# Side chains at the interface of a minibinder and a periplasmic protein

The target is the periplasmic component/domain of an ABC-type amino acid transport/signal transduction system from Gammaproteobacteria.

Target sequence: MSSSIVRPFRSAFAVLFSFFLIAPPVASETLTVATGDWPPYVSPQLKHYGVTARIVKEAFEAAGDEVVFQFFPWKRTLLMSEEGLADASFPWSHKPEREAHHYYSDSIGRYGYVFFHLKTKTFEWRDLSDLRSLKVGGTNSYNYGDDFVNASKDGLFEIEWVHSDELNWRKMLAGRLDIFPSDVEAGYAELRDLFPAEQARRITHHPHPLKPLTTMHLLFSMEKPESLERLKRFNTGLQQLHAEGKIEQYLRESREGQYRLVSEEVREEGL

Starting binder sequence: PDHEGQFNFDRFMSTPGKRNYVREFTRQLLEEQRAKGLLGKLSPEELFEKFLDYLGADEKYMSKEIYQYLFNLFKEVKKEF

Structure prediction before any mutation:
Amino acid sequence: MSSSIVRPFRSAFAVLFSFFLIAPPVASETLTVATGDWPPYVSPQLKHYGVTARIVKEAFEAAGDEVVFQFFPWKRTLLMSEEGLADASFPWSHKPEREAHHYYSDSIGRYGYVFFHLKTKTFEWRDLSDLRSLKVGGTNSYNYGDDFVNASKDGLFEIEWVHSDELNWRKMLAGRLDIFPSDVEAGYAELRDLFPAEQARRITHHPHPLKPLTTMHLLFSMEKPESLERLKRFNTGLQQLHAEGKIEQYLRESREGQYRLVSEEVREEGL
Amino acid sequence: PDHEGQFNFDRFMSTPGKRNYVREFTRQLLEEQRAKGLLGKLSPEELFEKFLDYLGADEKYMSKEIYQYLFNLFKEVKKEF
Repeated sequence: MSSSIVRPFRSAFAVLFSFFLIAPPVASETLTVATGDWPPYVSPQLKHYGVTARIVKEAFEAAGDEVVFQFFPWKRTLLMSEEGLADASFPWSHKPEREAHHYYSDSIGRYGYVFFHLKTKTFEWRDLSDLRSLKVGGTNSYNYGDDFVNASKDGLFEIEWVHSDELNWRKMLAGRLDIFPSDVEAGYAELRDLFPAEQARRITHHPHPLKPLTTMHLLFSMEKPESLERLKRFNTGLQQLHAEGKIEQYLRESREGQYRLVSEEVREEGL
Repeated sequence: PDHEGQFNFDRFMSTPGKRNYVREFTRQLLEEQRAKGLLGKLSPEELFEKFLDYLGADEKYMSKEIYQYLFNLFKEVKKEF
């Protein structure tokens, strides 16, 4: 009685463990995930719907789940996940009003302002007073934060304000601007959209950001009883992408302009 | 490109597909207003104010040029309804 129970249990445990290591997913779910248009992170106009959307989709797939993206304006997107009309939404930073209604994934990326510059015009900086000798650009109506704007008002440096990022890029390529703050990923995407690759490659960013970069997350609805289990699977899939080096790979590809679509691909992927 | 509380129209105007963005979300708004029975009752200006609210846009953070571009495209889509 006792030896047969013990031997099958121990052997069955080892067999079951091996089976779980190589078994296909037990169940596949299709989640509806709301999002918006914020290239190059996420857009219906990009290959894979953008780099962050690719990460989200592939993290779900690594865990055996499927995703259908729905695109709305950002105000509506947040409401969709808050009210459980979608299973989740992305990408979002931490805010108290969002935390009250959602479970947060591990970070799916980061965003924020970095200083772009010509590769031939390197510089060093740690605080805003280090910028005093530089020709600093800015775009009207952008929120760079009070510290940056106040440093200019206090005379540490002068911000040359223009009405579009395109004008700042053109000034930089002409050598008339030393630095210009832009979003670390959106800056590269805009350069590739506006200029030939040889001109866009002349510009890079300084590794020290204007402010610490903000983490982005996938937000699961608290209105869905499945959300905590889905979150656990998603985070496991996301960890797998990190371990395979795919997050860094996809960011490099995005910065190089590989997610841009030709007209035929836009029709096929943007639908 | 700051979706965290502000639609950034200046950066948006440099983005490929901005016309498709406006057309799609205008269509979404107009379908919503039609379902509420409001489409024929509101002026183009009143509908456009609802559209800006739908986008989460704040008019004070856009140039007059961008405002007029969006309004003209909004009216163009509305004629299709």

All structures and binding outcomes described here are computed predictions, and none has been measured.

## Binder helix 3 and the loop beyond it

Variant L55F has lower predicted affinity for the target than the starting design. Binder L55, in helix 3, rests against target P73, and with phenylalanine there the complex has no reliable modelled arrangement. Both side chains are hydrophobic, so the likely difficulty is shape: a broad, rigid ring may not fit where leucine does. The starting design remains the current lead.

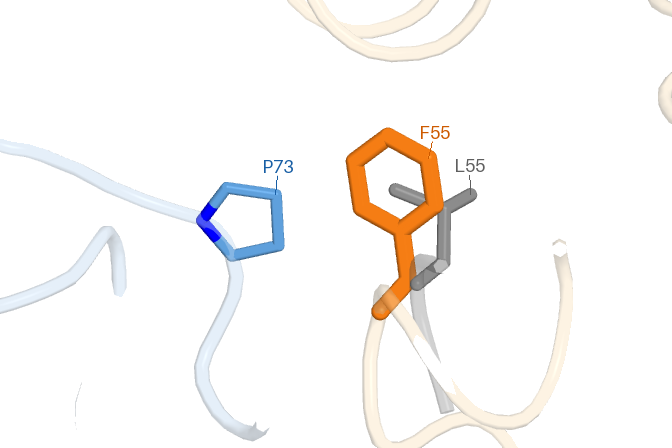
Binder change L55F beside target P73, with the old side chain in gray, the new one in orange and the target in blue. Only one of the repeated predictions is pictured each time, with dashes for its possible hydrogen bonds; the text follows the consensus of the predictions, so the two can differ.

With Y61W, the binder is predicted to hold the target about as firmly as before. At this stage neither ring makes a lasting target contact from this loop position, which fits the neutral result, although the binder does sit somewhat differently. Y61 stays.

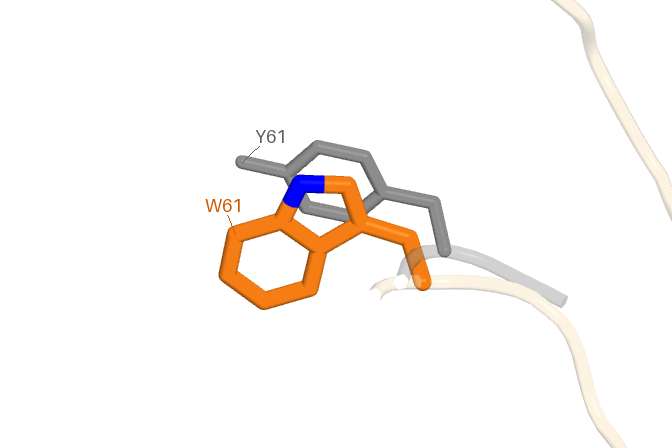
Binder change Y61W, with the old binder overlaid on the new pose and no target residue near enough to draw.

If the binder is changed by Y54E, it is expected to bind far less strongly. Binder Y54, in helix 3, lies against target P73 and R76, whereas the glutamate variant cannot be placed on the target with confidence. A negative charge might seem a good partner for arginine, but it probably cannot replace the flat surface that a ring offers to both residues. The change is dropped.

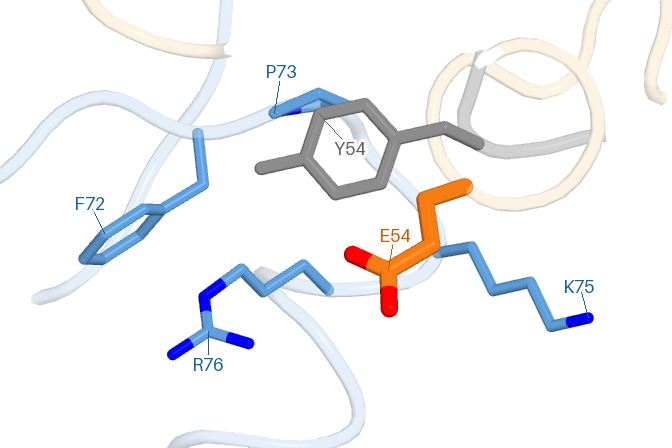
Binder change Y54E with target F72, P73, K75 and R76.

Y54F comes out level with the current lead in predicted affinity. Phenylalanine covers target P73 and R76 as tyrosine does, and elsewhere the backbone of binder H3 gains a hydrogen bond to target R98. Since this change removes only the hydroxyl, the ring appears to be the useful part of the side chain. With no advantage to the swap, Y54 is retained.

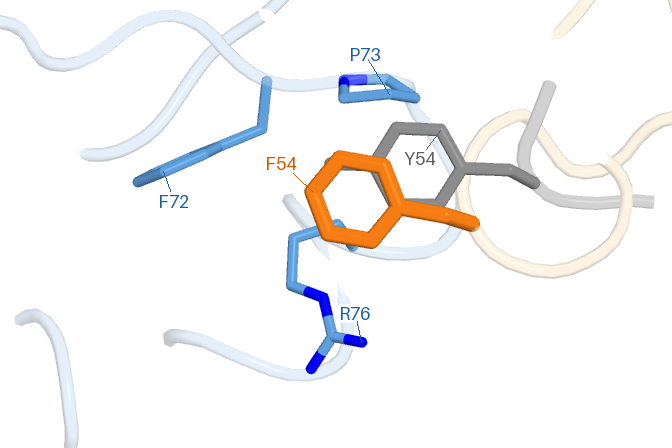
Binder change Y54F with target F72, P73 and R76.

## The binder's N-terminal loop, helix 1 and position 54

In silico, D10Y should raise affinity for the target. Binder D10, in helix 1, only grazes target S141, while tyrosine settles against it. The larger, uncharged side chain plausibly reaches a loop surface that aspartate leaves uncovered. The binder also moves, and its H3 loses contact with target W74, so the effect may not be purely local. D10Y is carried forward in the current lead.

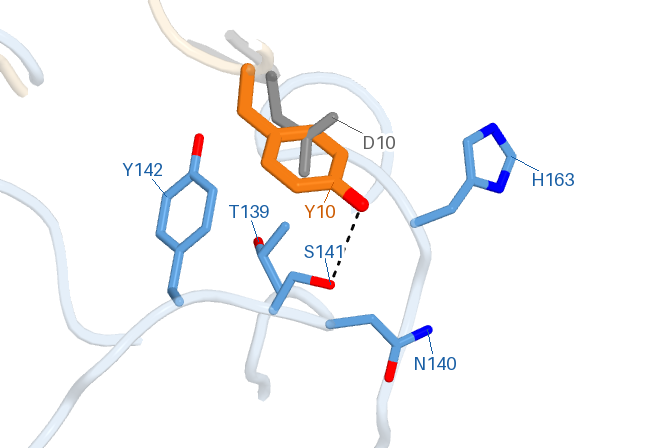
Binder change D10Y with target T139, N140, S141, Y142 and H163.

E4N, when placed in the current lead, leaves predicted binding about where it was. Binder E4, in the N-terminal loop, forms hydrogen bonds with target S93 and Y111 and salt bridges with target K95 and R98. Asparagine instead makes hydrogen bonds to target E97 and R98, and binder P1 picks up contact with target P91. These new interactions may offset the lost charge pairs. The current lead keeps E4.

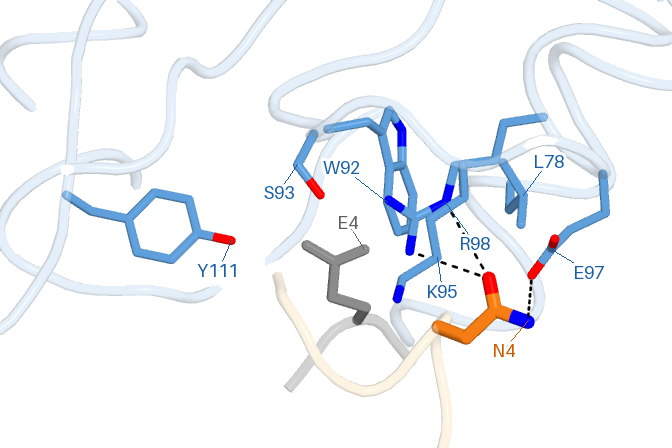
Binder change E4N with target residues including S93, K95, E97, R98 and Y111.

Variant Y54R has far lower computed affinity than the current lead. It removes the helix 3 ring that lies on target P73 and R76, and no dependable bound structure emerges. Repulsion from target R76 could contribute, but glutamate also fares badly here while phenylalanine is tolerated. The simpler inference is that this site prefers an aromatic ring to a flexible side chain of either charge. Y54 stays.

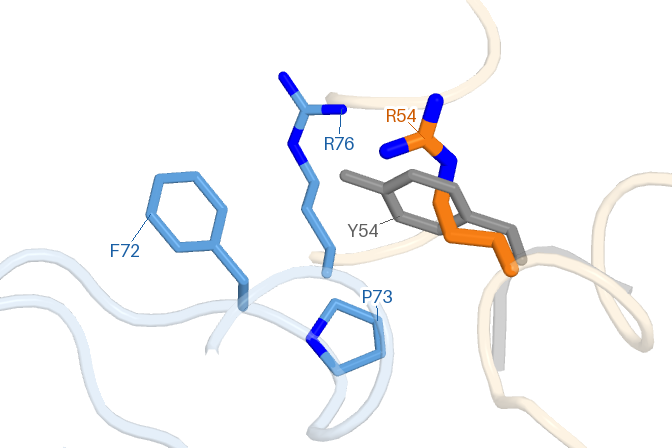
Binder change Y54R, overlaid on the earlier design's pose, with target F72, P73 and R76.

With R11L, the modelled binder holds the target less firmly. In the starting design, binder R11 in helix 1 touches target Y142 and pairs with target D165 and E190, but in the current lead it has no persistent partner, and neither does leucine. Binder H3 even regains its contact with target W74. The contacts do not explain this loss, and the change is set aside.

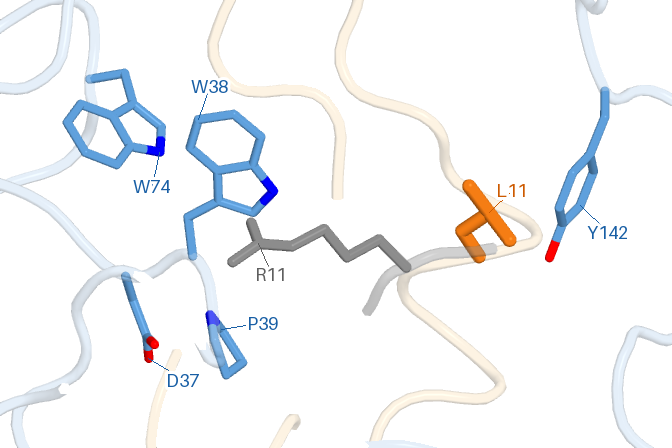
Binder change R11L with target D37, W38, P39, W74 and Y142.

If the binder takes E4S, it is predicted to bind less strongly. Serine only brushes target K95, giving up glutamate's salt bridges to target K95 and R98 and its hydrogen bonds to target S93 and Y111. The binder repositions, and its D2 gains a backbone hydrogen bond to target K95 and contact with target Y111, apparently without making up the difference. Because neutral asparagine is tolerated, serine's short reach is a likelier cause than loss of charge alone. E4 is retained.

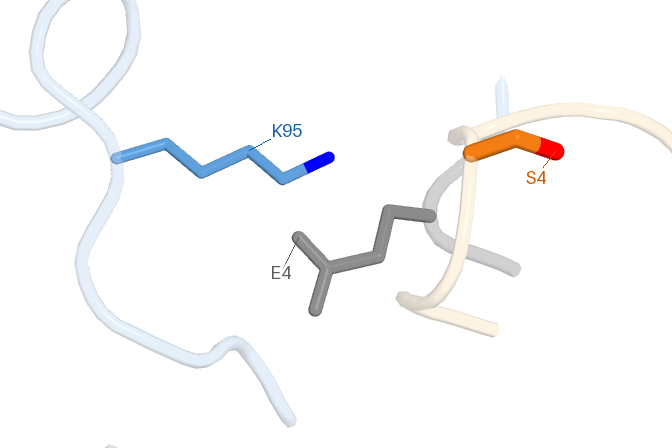
Binder change E4S beside target K95, with the old binder overlaid on the new pose.

## Binder helices 2 and 4

F25I registers a large drop in predicted affinity. Binder F25, in helix 2, sits against target F72 and P73, and the isoleucine variant finds no convincing placement. An aromatic ring is a good partner for both phenylalanine and proline. Isoleucine is hydrophobic too, but it is shorter and branches close to the backbone, so it probably cannot cover the same patch. The current lead is unchanged.

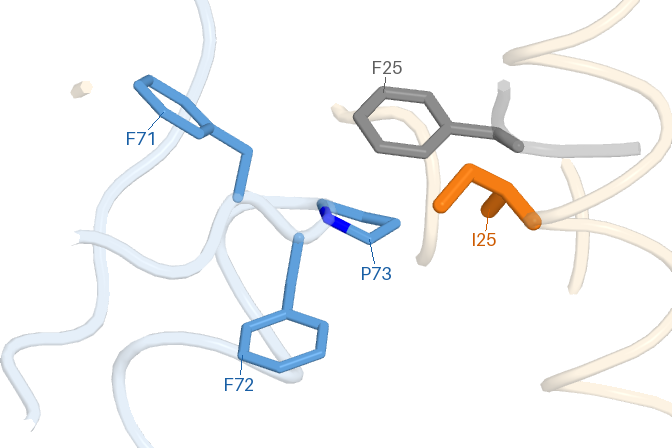
Binder change F25I with target F71, F72 and P73.

By computation, Y69R should increase affinity for the target. In this comparison, neither residue at this helix 4 position keeps a steady hold on the target. The gains appear elsewhere: binder H3 meets target W74 again, binder E4 forms a hydrogen bond with the backbone of target S93, and the backbone of binder P16 forms one with target Q45. The benefit may be indirect, though the contacts do not show how it arises. Y69R joins D10Y in the current lead.

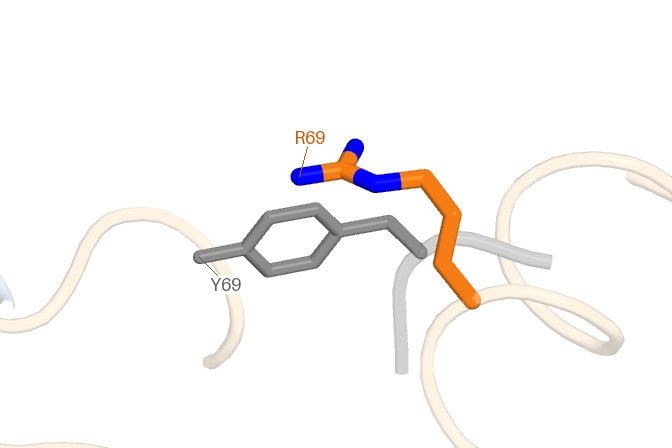
Binder change Y69R, with no target residue near enough to draw.

E32D, introduced into the current lead, shifts predicted binding sharply for the worse. Binder E32, in helix 2, forms a salt bridge with target R76, and with aspartate the bound arrangement becomes uncertain. The charge is the same, but the side chain is one methylene shorter, which suggests that this pairing depends on reach. Aspartate's lower preference for helices may also matter. E32 stays.

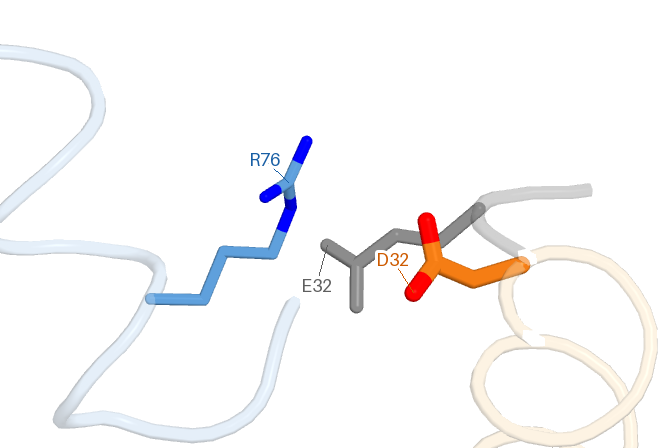
Binder change E32D beside target R76.

## Binder helices 1 and 2 and the N-terminus

Variant R11P has much lower predicted affinity than the current lead. Binder R11 now makes glancing contact with target Y142, and proline has no stable partner. The binder shifts, and its H3 loses contact with target W74 and W92 as well as a hydrogen bond to the backbone of target P91. Meanwhile binder P1 reaches target W74, and binder D2 bonds with target S93 and R98. Proline lacks a backbone amide hydrogen and may distort helix 1, adding to the cost of losing arginine already seen with leucine. The change is discarded.

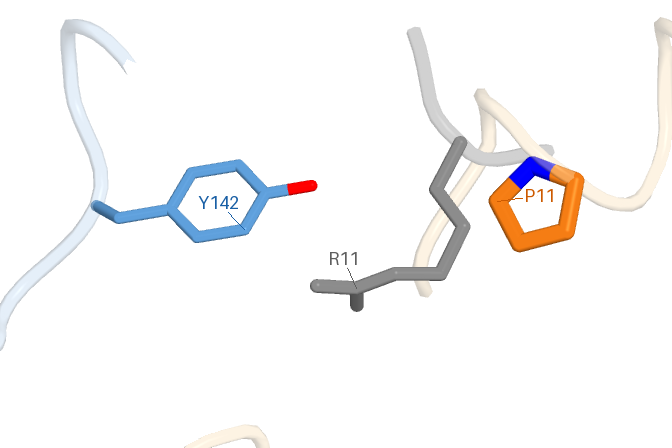
Binder change R11P beside target Y142.

With F25Y, the binder is expected to grip the target more firmly. Tyrosine keeps the ring against target F72 and P73, supporting the idea that this site favors an aromatic residue, but no hydrogen bond appears for its hydroxyl. As the binder resettles, its P1 takes over from its H3 against target W74 and W92. Binder H3 also releases the backbone of target P91, and binder D2 gains a hydrogen bond to target S93. A similar rearrangement accompanies R11P, so it cannot by itself explain the gain. F25Y is carried forward.

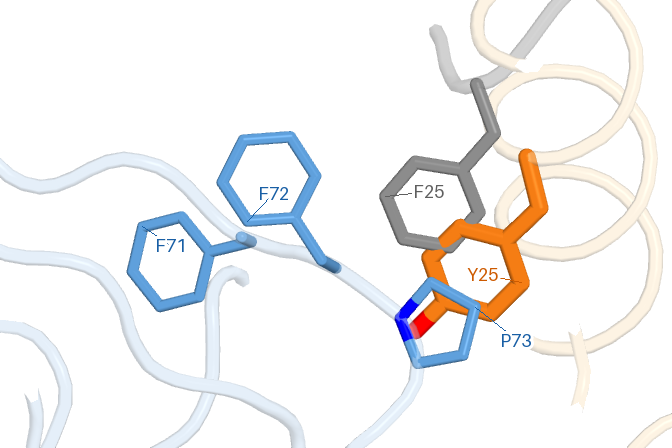
Binder change F25Y with target F71, F72 and P73.

F9A registers a rise in predicted affinity over the current lead. Neither side chain at this helix 1 position engages the target consistently. Nearby, binder E4 replaces binder D2 in salt bridges with target K95 and R98, and D2 loses its hydrogen bond to target S93. Binder N8 gains a hydrogen bond to the backbone of target H163. Swapping a bulky ring for small, helix-friendly alanine may let the neighboring loop sit more comfortably. F9A is kept.

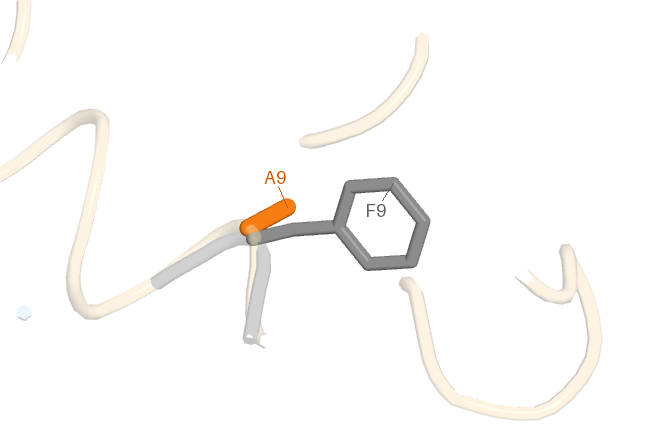
Binder change F9A, with no target residue near enough to draw.

## The interface as a whole

The best design of the series combines F9A, D10Y, F25Y and Y69R. Its predicted binding is far better than that of the starting design, and its interface is modelled with confidence.

Final binder sequence: PDHEGQFNAYRFMSTPGKRNYVREYTRQLLEEQRAKGLLGKLSPEELFEKFLDYLGADEKYMSKEIYQRLFNLFKEVKKEF

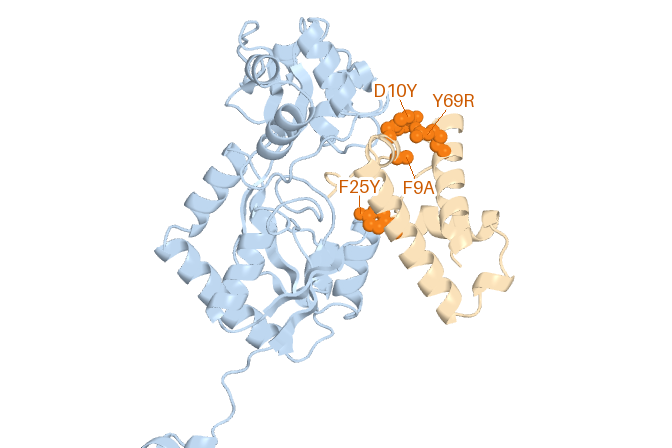
The whole final complex, with the target in pale blue, the binder in pale orange and the side chains that differ from the start as orange spheres.

The predictions favor close coverage of target F72, P73 and R76. That means aromatic rings at binder positions 25 and 54, with tyrosine preferred at 25 and either tyrosine or phenylalanine at 54, alongside leucine at 55 and glutamate at 32. Binder Y21, Q28 and D53 add polar contacts in the final model, though no variant tests them.

At the binder's N-terminal end, P1 and H3 lie against the target's aromatic residues, and the predictions favor a polar side chain at position 4 long enough to reach target R98. They also favor alanine at 9, tyrosine at 10 and arginine at 11 and 69. In the final model, binder Y10 rests on target H163 and L271, while binder R11 and R69 pair with target D37 and E268, respectively. These partners differ from those seen when each position is varied, so the preferences are clearer than their causes.

The binder changes to avoid, by these predictions, are a charged residue at 54, isoleucine in place of the ring at 25, phenylalanine at 55, shortening to aspartate at 32 or serine at 4, and leucine or especially proline at 11.